Researcher: The target is a gammaproteobacterial tetrahydromethanopterin synthesis protein, possibly just one domain: MIHEVIVTTISKDNIVHIAPMGIKLINEQAIISPFRPSKTLDNLNFNKKATINFLDDVRVFAGIVTKYKKDWELAGNDNEDFVPRLSVANTHYNVIAKEFIDSPKRPDIKCDITFKSTNLPFLGFNRAQFSVIEASVLVSRLGMIPMDKITQEIEYLKIGIDKTSGPKELEAWGWIEKKISEFKKK

The starting design is a 67-residue minibinder: MSEFLKSVIEDEEDKEMFERLKEMYKKEFKSPEEFEKFINEILEEYPGEIPEGHTPQLYQALLDELR

In silico complex, binder last:
Amino acid sequence: MIHEVIVTTISKDNIVHIAPMGIKLINEQAIISPFRPSKTLDNLNFNKKATINFLDDVRVFAGIVTKYKKDWELAGNDNEDFVPRLSVANTHYNVIAKEFIDSPKRPDIKCDITFKSTNLPFLGFNRAQFSVIEASVLVSRLGMIPMDKITQEIEYLKIGIDKTSGPKELEAWGWIEKKISEFKKK
Amino acid sequence: MSEFLKSVIEDEEDKEMFERLKEMYKKEFKSPEEFEKFINEILEEYPGEIPEGHTPQLYQALLDELR
Repeated sequence: MIHEVIVTTISKDNIVHIAPMGIKLINEQAIISPFRPSKTLDNLNFNKKATINFLDDVRVFAGIVTKYKKDWELAGNDNEDFVPRLSVANTHYNVIAKEFIDSPKRPDIKCDITFKSTNLPFLGFNRAQFSVIEASVLVSRLGMIPMDKITQEIEYLKIGIDKTSGPKELEAWGWIEKKISEFKKK
Repeated sequence: MSEFLKSVIEDEEDKEMFERLKEMYKKEFKSPEEFEKFINEILEEYPGEIPEGHTPQLYQALLDELR
């Protein structure tokens, strides 16, 4: 199972990096697989620390991939010397990298989970949140996937937006639509 | 810089990624065709993920510069 999450890491210069990531959870370990090259990979190689943020505020995914909002609010970790979590995270795990499995494309980094905290409950599935996640993947593939196919998929995904959105999902969807529109004008 | 590259670069992160991809090409590949195969395999192997700074547009901009 791949979990769609936000990984926070910190650079040697104490700059927090916020990245969408697909991760695996296996036997009290998290497997983080950043693309090569990337800032997440650099930071993990340097200090081996990451915070995994599990969240339902899908604006984080859309904001980063569209570049309309990349500066998400951080909150202190219970361990003040550890990588900050996102303030909007429902749950966060502190992880320490233990094994790096090299790959030309995507190294696998096996991490021990050293801390878990839940600050916000899971309130069930939401179709608009699903639509924002899927559309964020489509935005990341602008220039590869034919525009006719993107248009068809966005039209389908909009059903969930129209029926089940709250304000956060509408804001995220607005960024997605604007990004696709800007790409069409290129 | 090509007009296409100018239209793809939206911020400093895009500039940094483009230069890092160029550096990876110089160190690890012998031809633009070898690199094209490598980056297409990345996009094909991981179709359901949001890549950290790796985009089809940056890949194409680098290939255009190498040719």

Where does it sit?

Modeller: The binder's 49–54 loop reaches a recess around target Pro20, Phe61 and Val137. Its helices meet target Phe35, Pro37, Met144 and several lysines and arginines. All structures and outcomes here are computed, with no measurement to confirm them.

Researcher: Taking the start as the baseline, how does a trial of D11T, I42L, Y46G and I50L fare?

Modeller: It ranks far lower. Thr11 loses the salt bridges to target Lys67 and Lys70, and Gly46 has no ring to lay against target Phe35. Both leucines keep their predecessors' partners, so the first two losses are likelier causes. The baseline stays.

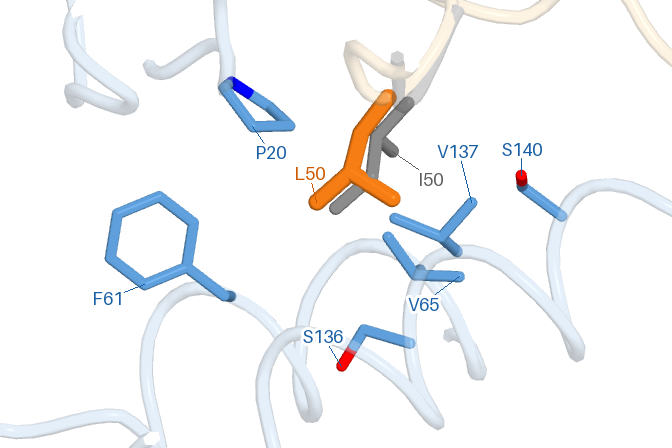
I50L near target Pro20, Phe61 and Val137, with the old side chain gray, the new orange and target residues blue. These views use one predicted model apiece and draw its polar contacts as dashes; the description keeps to bonds found in a majority of the models.

Researcher: What about M24F, P47A and H54K?

Modeller: That scores above the baseline and replaces it. In helix 2, Phe24 lies against target Arg36, while Ala47 stays peripheral. Lys54 trades histidine's contacts with target Phe35 and Pro37 for a place beside the like-charged target Lys67. These contacts don't readily explain the gain.

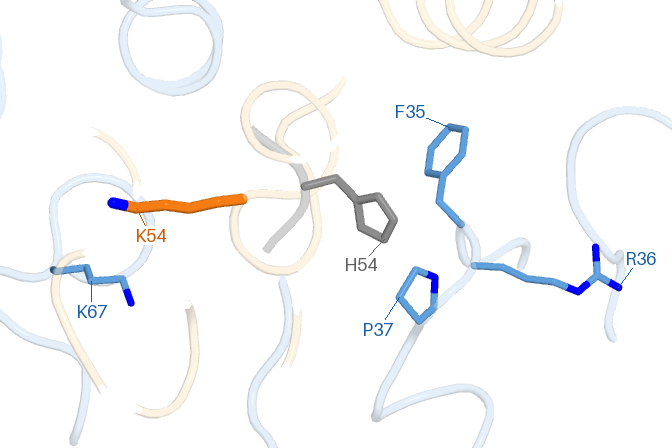
H54K with target Phe35, Arg36, Pro37 and Lys67.

Researcher: Next, I42E, G48A, E52Q and Q57N?

Modeller: The calculation strongly disfavors them. Binder Glu52 hydrogen-bonds to target His17, Ser38 and Thr40, whereas Gln52 shifts to the backbone of target Ser33 and Phe35. That nest of donors probably suits a carboxylate better than an amide. Binder Glu42 gains a salt bridge to target Arg106 but leaves Phe35.

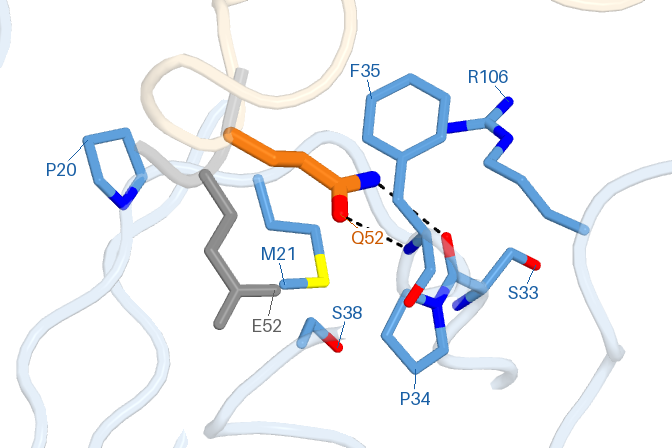
E52Q with target Met21, Ser33, Phe35 and Ser38.

Researcher: And R20Q, L21V, L43A and E52R?

Modeller: This trial also falls far below the baseline. Arg52, longer and oppositely charged, loses the glutamate's whole network and only grazes target Pro20. Gln20 drops the salt bridge to target Asp42, and Ala43 no longer reaches target Met144, so the blame may be shared.

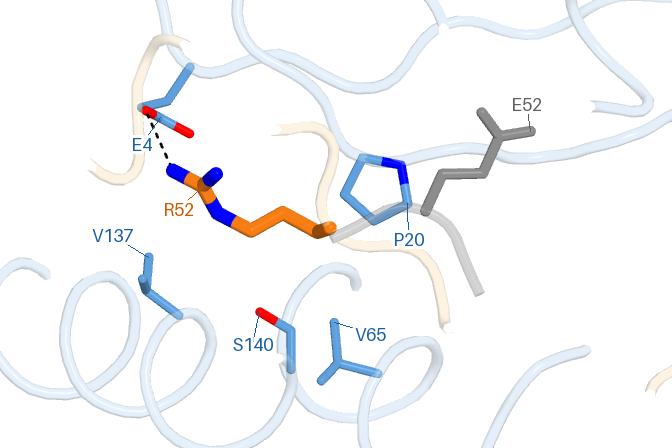
E52R near target Glu4, Pro20 and Val137, with the old binder overlaid on the new pose.

Researcher: What happens with I39V, L43F, L58F and R67K?

Modeller: The design ranks higher, and all four are carried forward. Only Phe43, in helix 3, steadily touches the target, offering a broader nonpolar face to Met144, which leucine also met. Elsewhere, binder Glu13 gains salt bridges to target Lys67 and Lys70. Internal repacking could contribute, but no substitution is isolated.

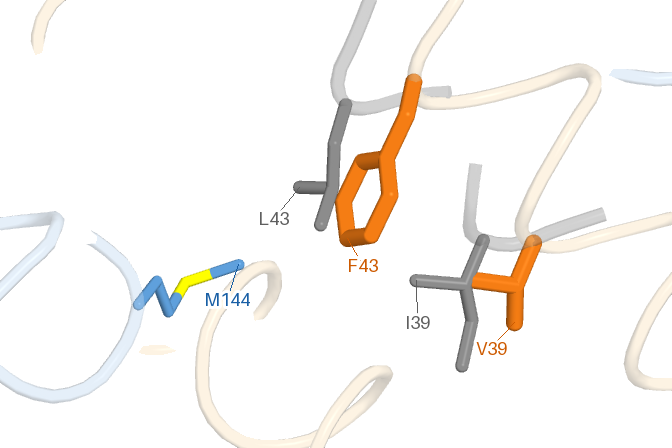
L43F and I39V with target Met144.

Researcher: How about E10Q, E13R and Q60S?

Modeller: They score below the new baseline. Gln10 gives up the salt bridge to target Lys179. Arg13 puts a positive charge near target Lys39, where glutamate paired with Lys39, Lys67 and Lys70. Ser60's contact with target Met144 apparently cannot compensate.

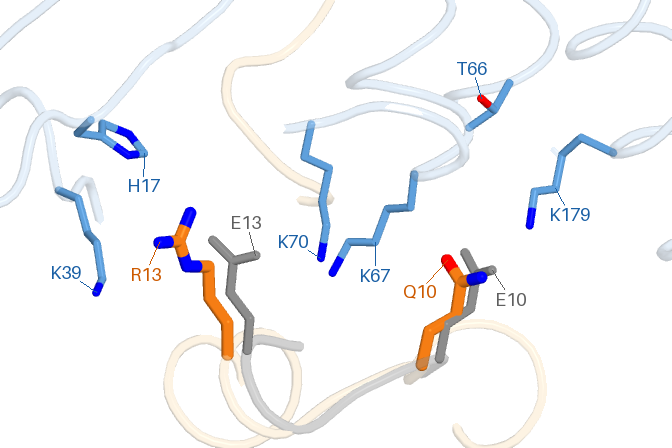
E13R and E10Q with target Lys39, Lys67, Lys70 and Lys179.

Researcher: Suppose E10Q comes with R20Q, F24M and I50L?

Modeller: That combination is disfavored. The glutamines forfeit salt bridges to target Lys179 and Asp42, and Met24 keeps target Arg36 but not Pro37. Leu50 misses target Pro20, Ile133 and the hydrogen bond to Glu4, hinting that isoleucine's branching fits the recess better.

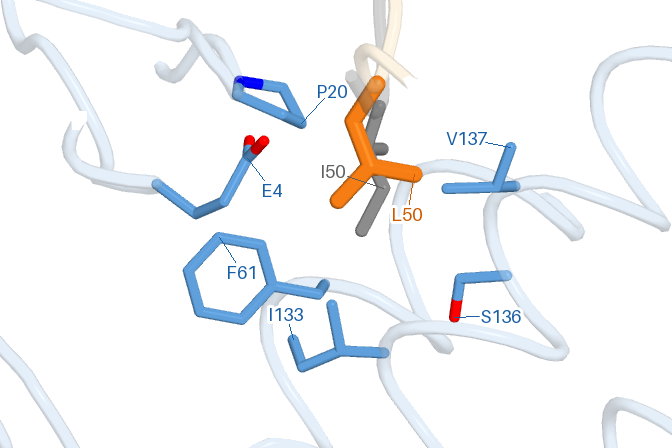
I50L with target Glu4, Pro20, Phe61 and Ile133.

Researcher: What do M17S, G48M, T55V and Y59D do?

Modeller: They rank far lower, and the binder's placement is too uncertain to read new contacts. In the baseline, Thr55 and Tyr59 of helix 4 rest on target Phe35, and Met17 on target Lys39. Removing the tyrosine ring could be costly, as could stiffening the loop at Gly48.

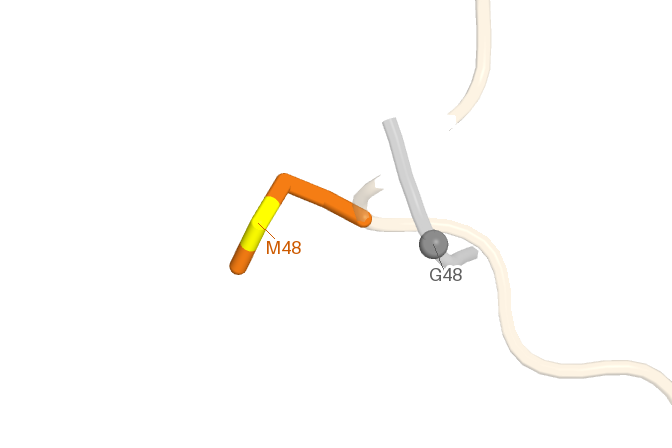
G48M, with the variant overlaid on the earlier design's pose.

Researcher: And D11E, I42V and P51V?

Modeller: The baseline scores above them. Glu11 preserves the salt bridges to target Lys67 and Lys70. The shorter Val42 loses target Arg106, and Val51 moves from target Ser140 to Phe35. Without proline, the loop may also be less well preorganized.

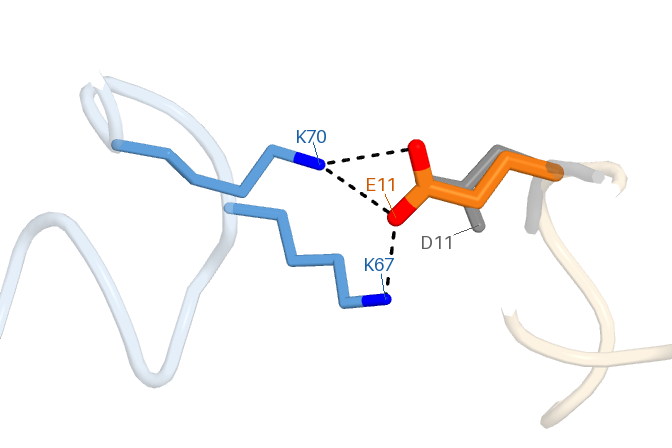
D11E with target Lys67 and Lys70.

Researcher: Where do R20Q, E45Y and Y46M land?

Modeller: Below the baseline. Gln20 still touches target Pro37 but cannot pair charges with Asp42. Tyr45 exchanges the salt bridge to target Arg106 for contact with Phe35, which Met46 also retains. Lost charge pairing is a plausible cause.

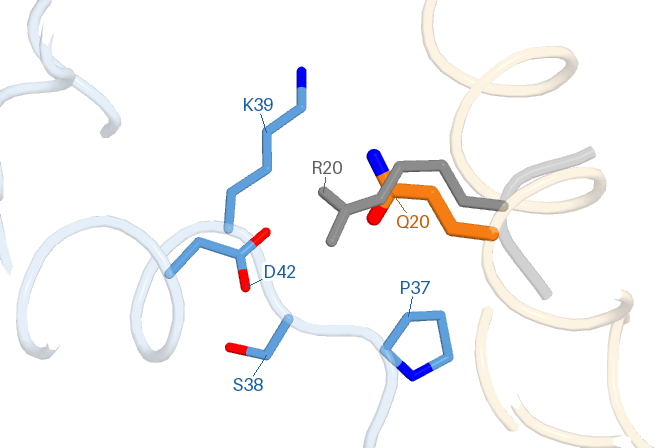
R20Q with target Pro37, Lys39 and Asp42.

Researcher: Then E13A, F24D, E45A and I50F?

Modeller: These are heavily disfavored. The alanines remove salt bridges to the target's lysine cluster and Arg106, and Asp24 hardly reaches target Pro37. Phe50 retains the nonpolar partners in the recess, though touching them need not mean the larger ring fits comfortably.

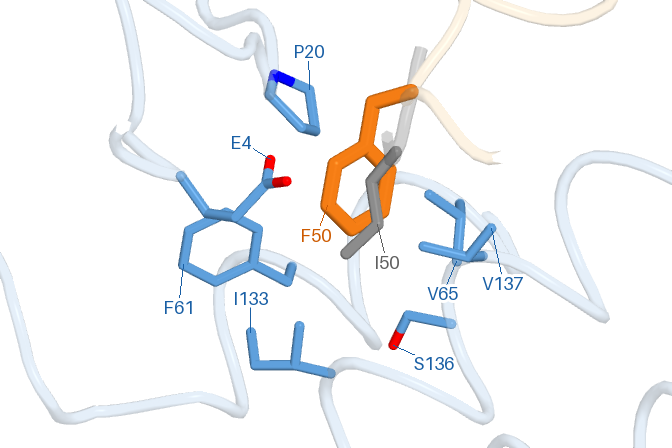
I50F with target Pro20, Phe61, Val65 and Val137.

Researcher: What of E10S, R20M and L21Y?

Modeller: The variant scores far below the baseline. Ser10 loses target Lys179, and Met20 leaves both target Asp42 and Pro37. Tyr21 still meets Pro37, but its bulk might disturb the seating of helix 2.

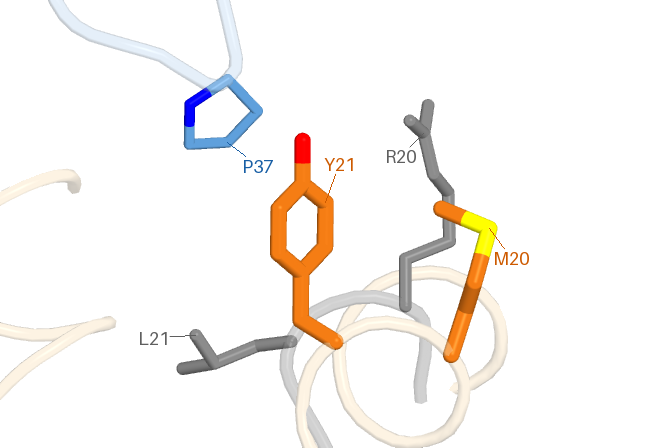
R20M and L21Y near target Pro37, with the old binder overlaid on the new pose.

Researcher: How do S7D, E12D, R20Q and I50L compare?

Modeller: They rank lower. Asp7, in helix 1, lacks the backbone hydrogen bond to target Lys186, while position 12 makes no lasting contact either way. Again Gln20 loses target Asp42, and Leu50 loses target Pro20 and Ile133.

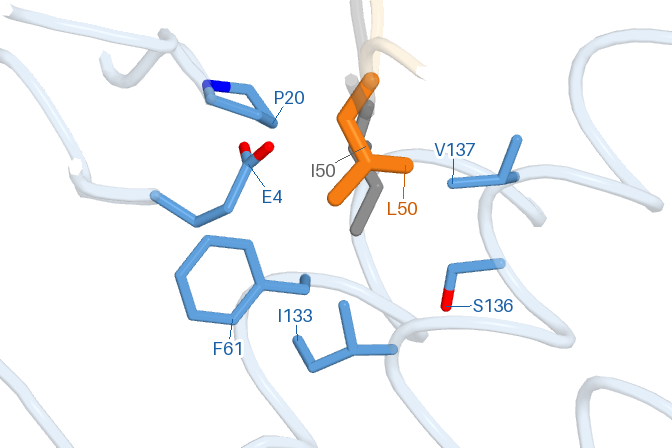
I50L with target Pro20, Ile133, Ser136 and Val137.

Researcher: And D14M, R20G and F43M?

Modeller: The calculation favors the baseline by a wide margin. Met14 cannot form aspartate's salt bridge to target Lys67. Gly20 abandons target Pro37 and Asp42, and glycine tends to destabilize helices. Met43 maintains contact with target Met144.

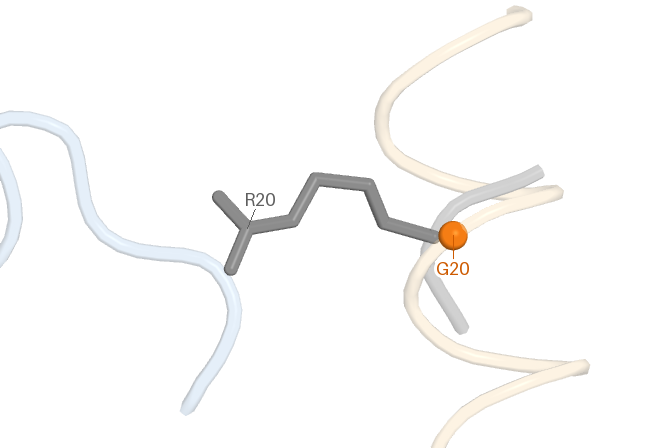
R20G, with the old binder overlaid on the new pose.

Researcher: What about F4Y, D14Q, F38Y and E45H?

Modeller: That trial ranks far lower. The tyrosines add hydrogen bonds to the backbone of target Leu142 and Lys105. However, Gln14 and His45 surrender salt bridges to target Lys67 and Arg106, and binder Glu13 loses Lys67 and Lys70. Those losses seem to outweigh the additions.

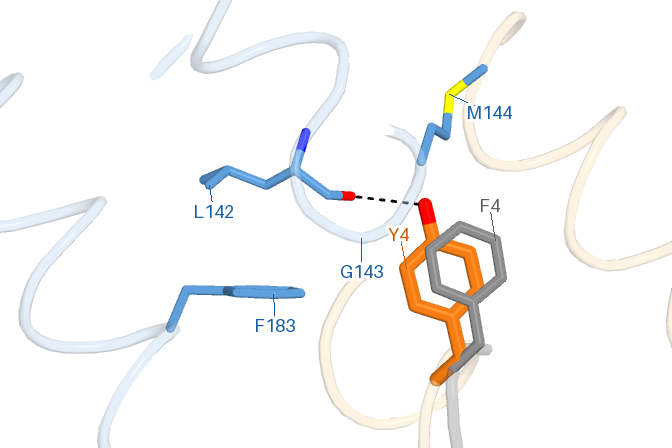
F4Y with target Leu142, Gly143, Met144 and Phe183.

Researcher: Which design is best overall?

Modeller: The one carrying M24F, P47A and H54K together with I39V, L43F, L58F and R67K. It ranks far above the start and has a confidently predicted interface: MSEFLKSVIEDEEDKEMFERLKEFYKKEFKSPEEFEKFVNEIFEEYAGEIPEGKTPQFYQALLDELK

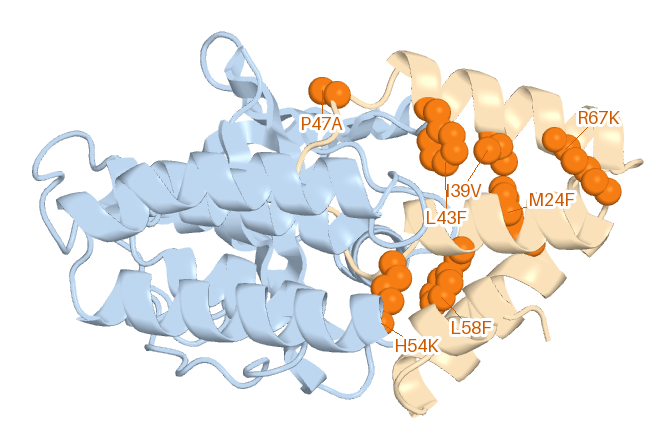
The final complex, target pale blue and binder pale orange, with side chains changed from the start as orange spheres.

Researcher: So what does this target want from a binder?

Modeller: Substitutions came in groups, so individual roles are inferred. The predictions favor acidic side chains at binder positions 10, 11, 13 and 14 facing the target's lysines, and at 45 facing target Arg106. Binder Arg20 supplies the opposite charge for target Asp42. In the loop, they favor Ile50 in the nonpolar recess and Glu52 among the hydrogen-bond donors around target His17, Ser38 and Thr40.

The best design also covers target Phe35 with Ile42, Tyr46 and Tyr59, target Pro37 with Leu21 and Phe24, and target Met144 with Phe43. The predictions argue against neutralizing or reversing those charges, stripping large nonpolar side chains from these patches, or trading salt bridges for extra contacts elsewhere.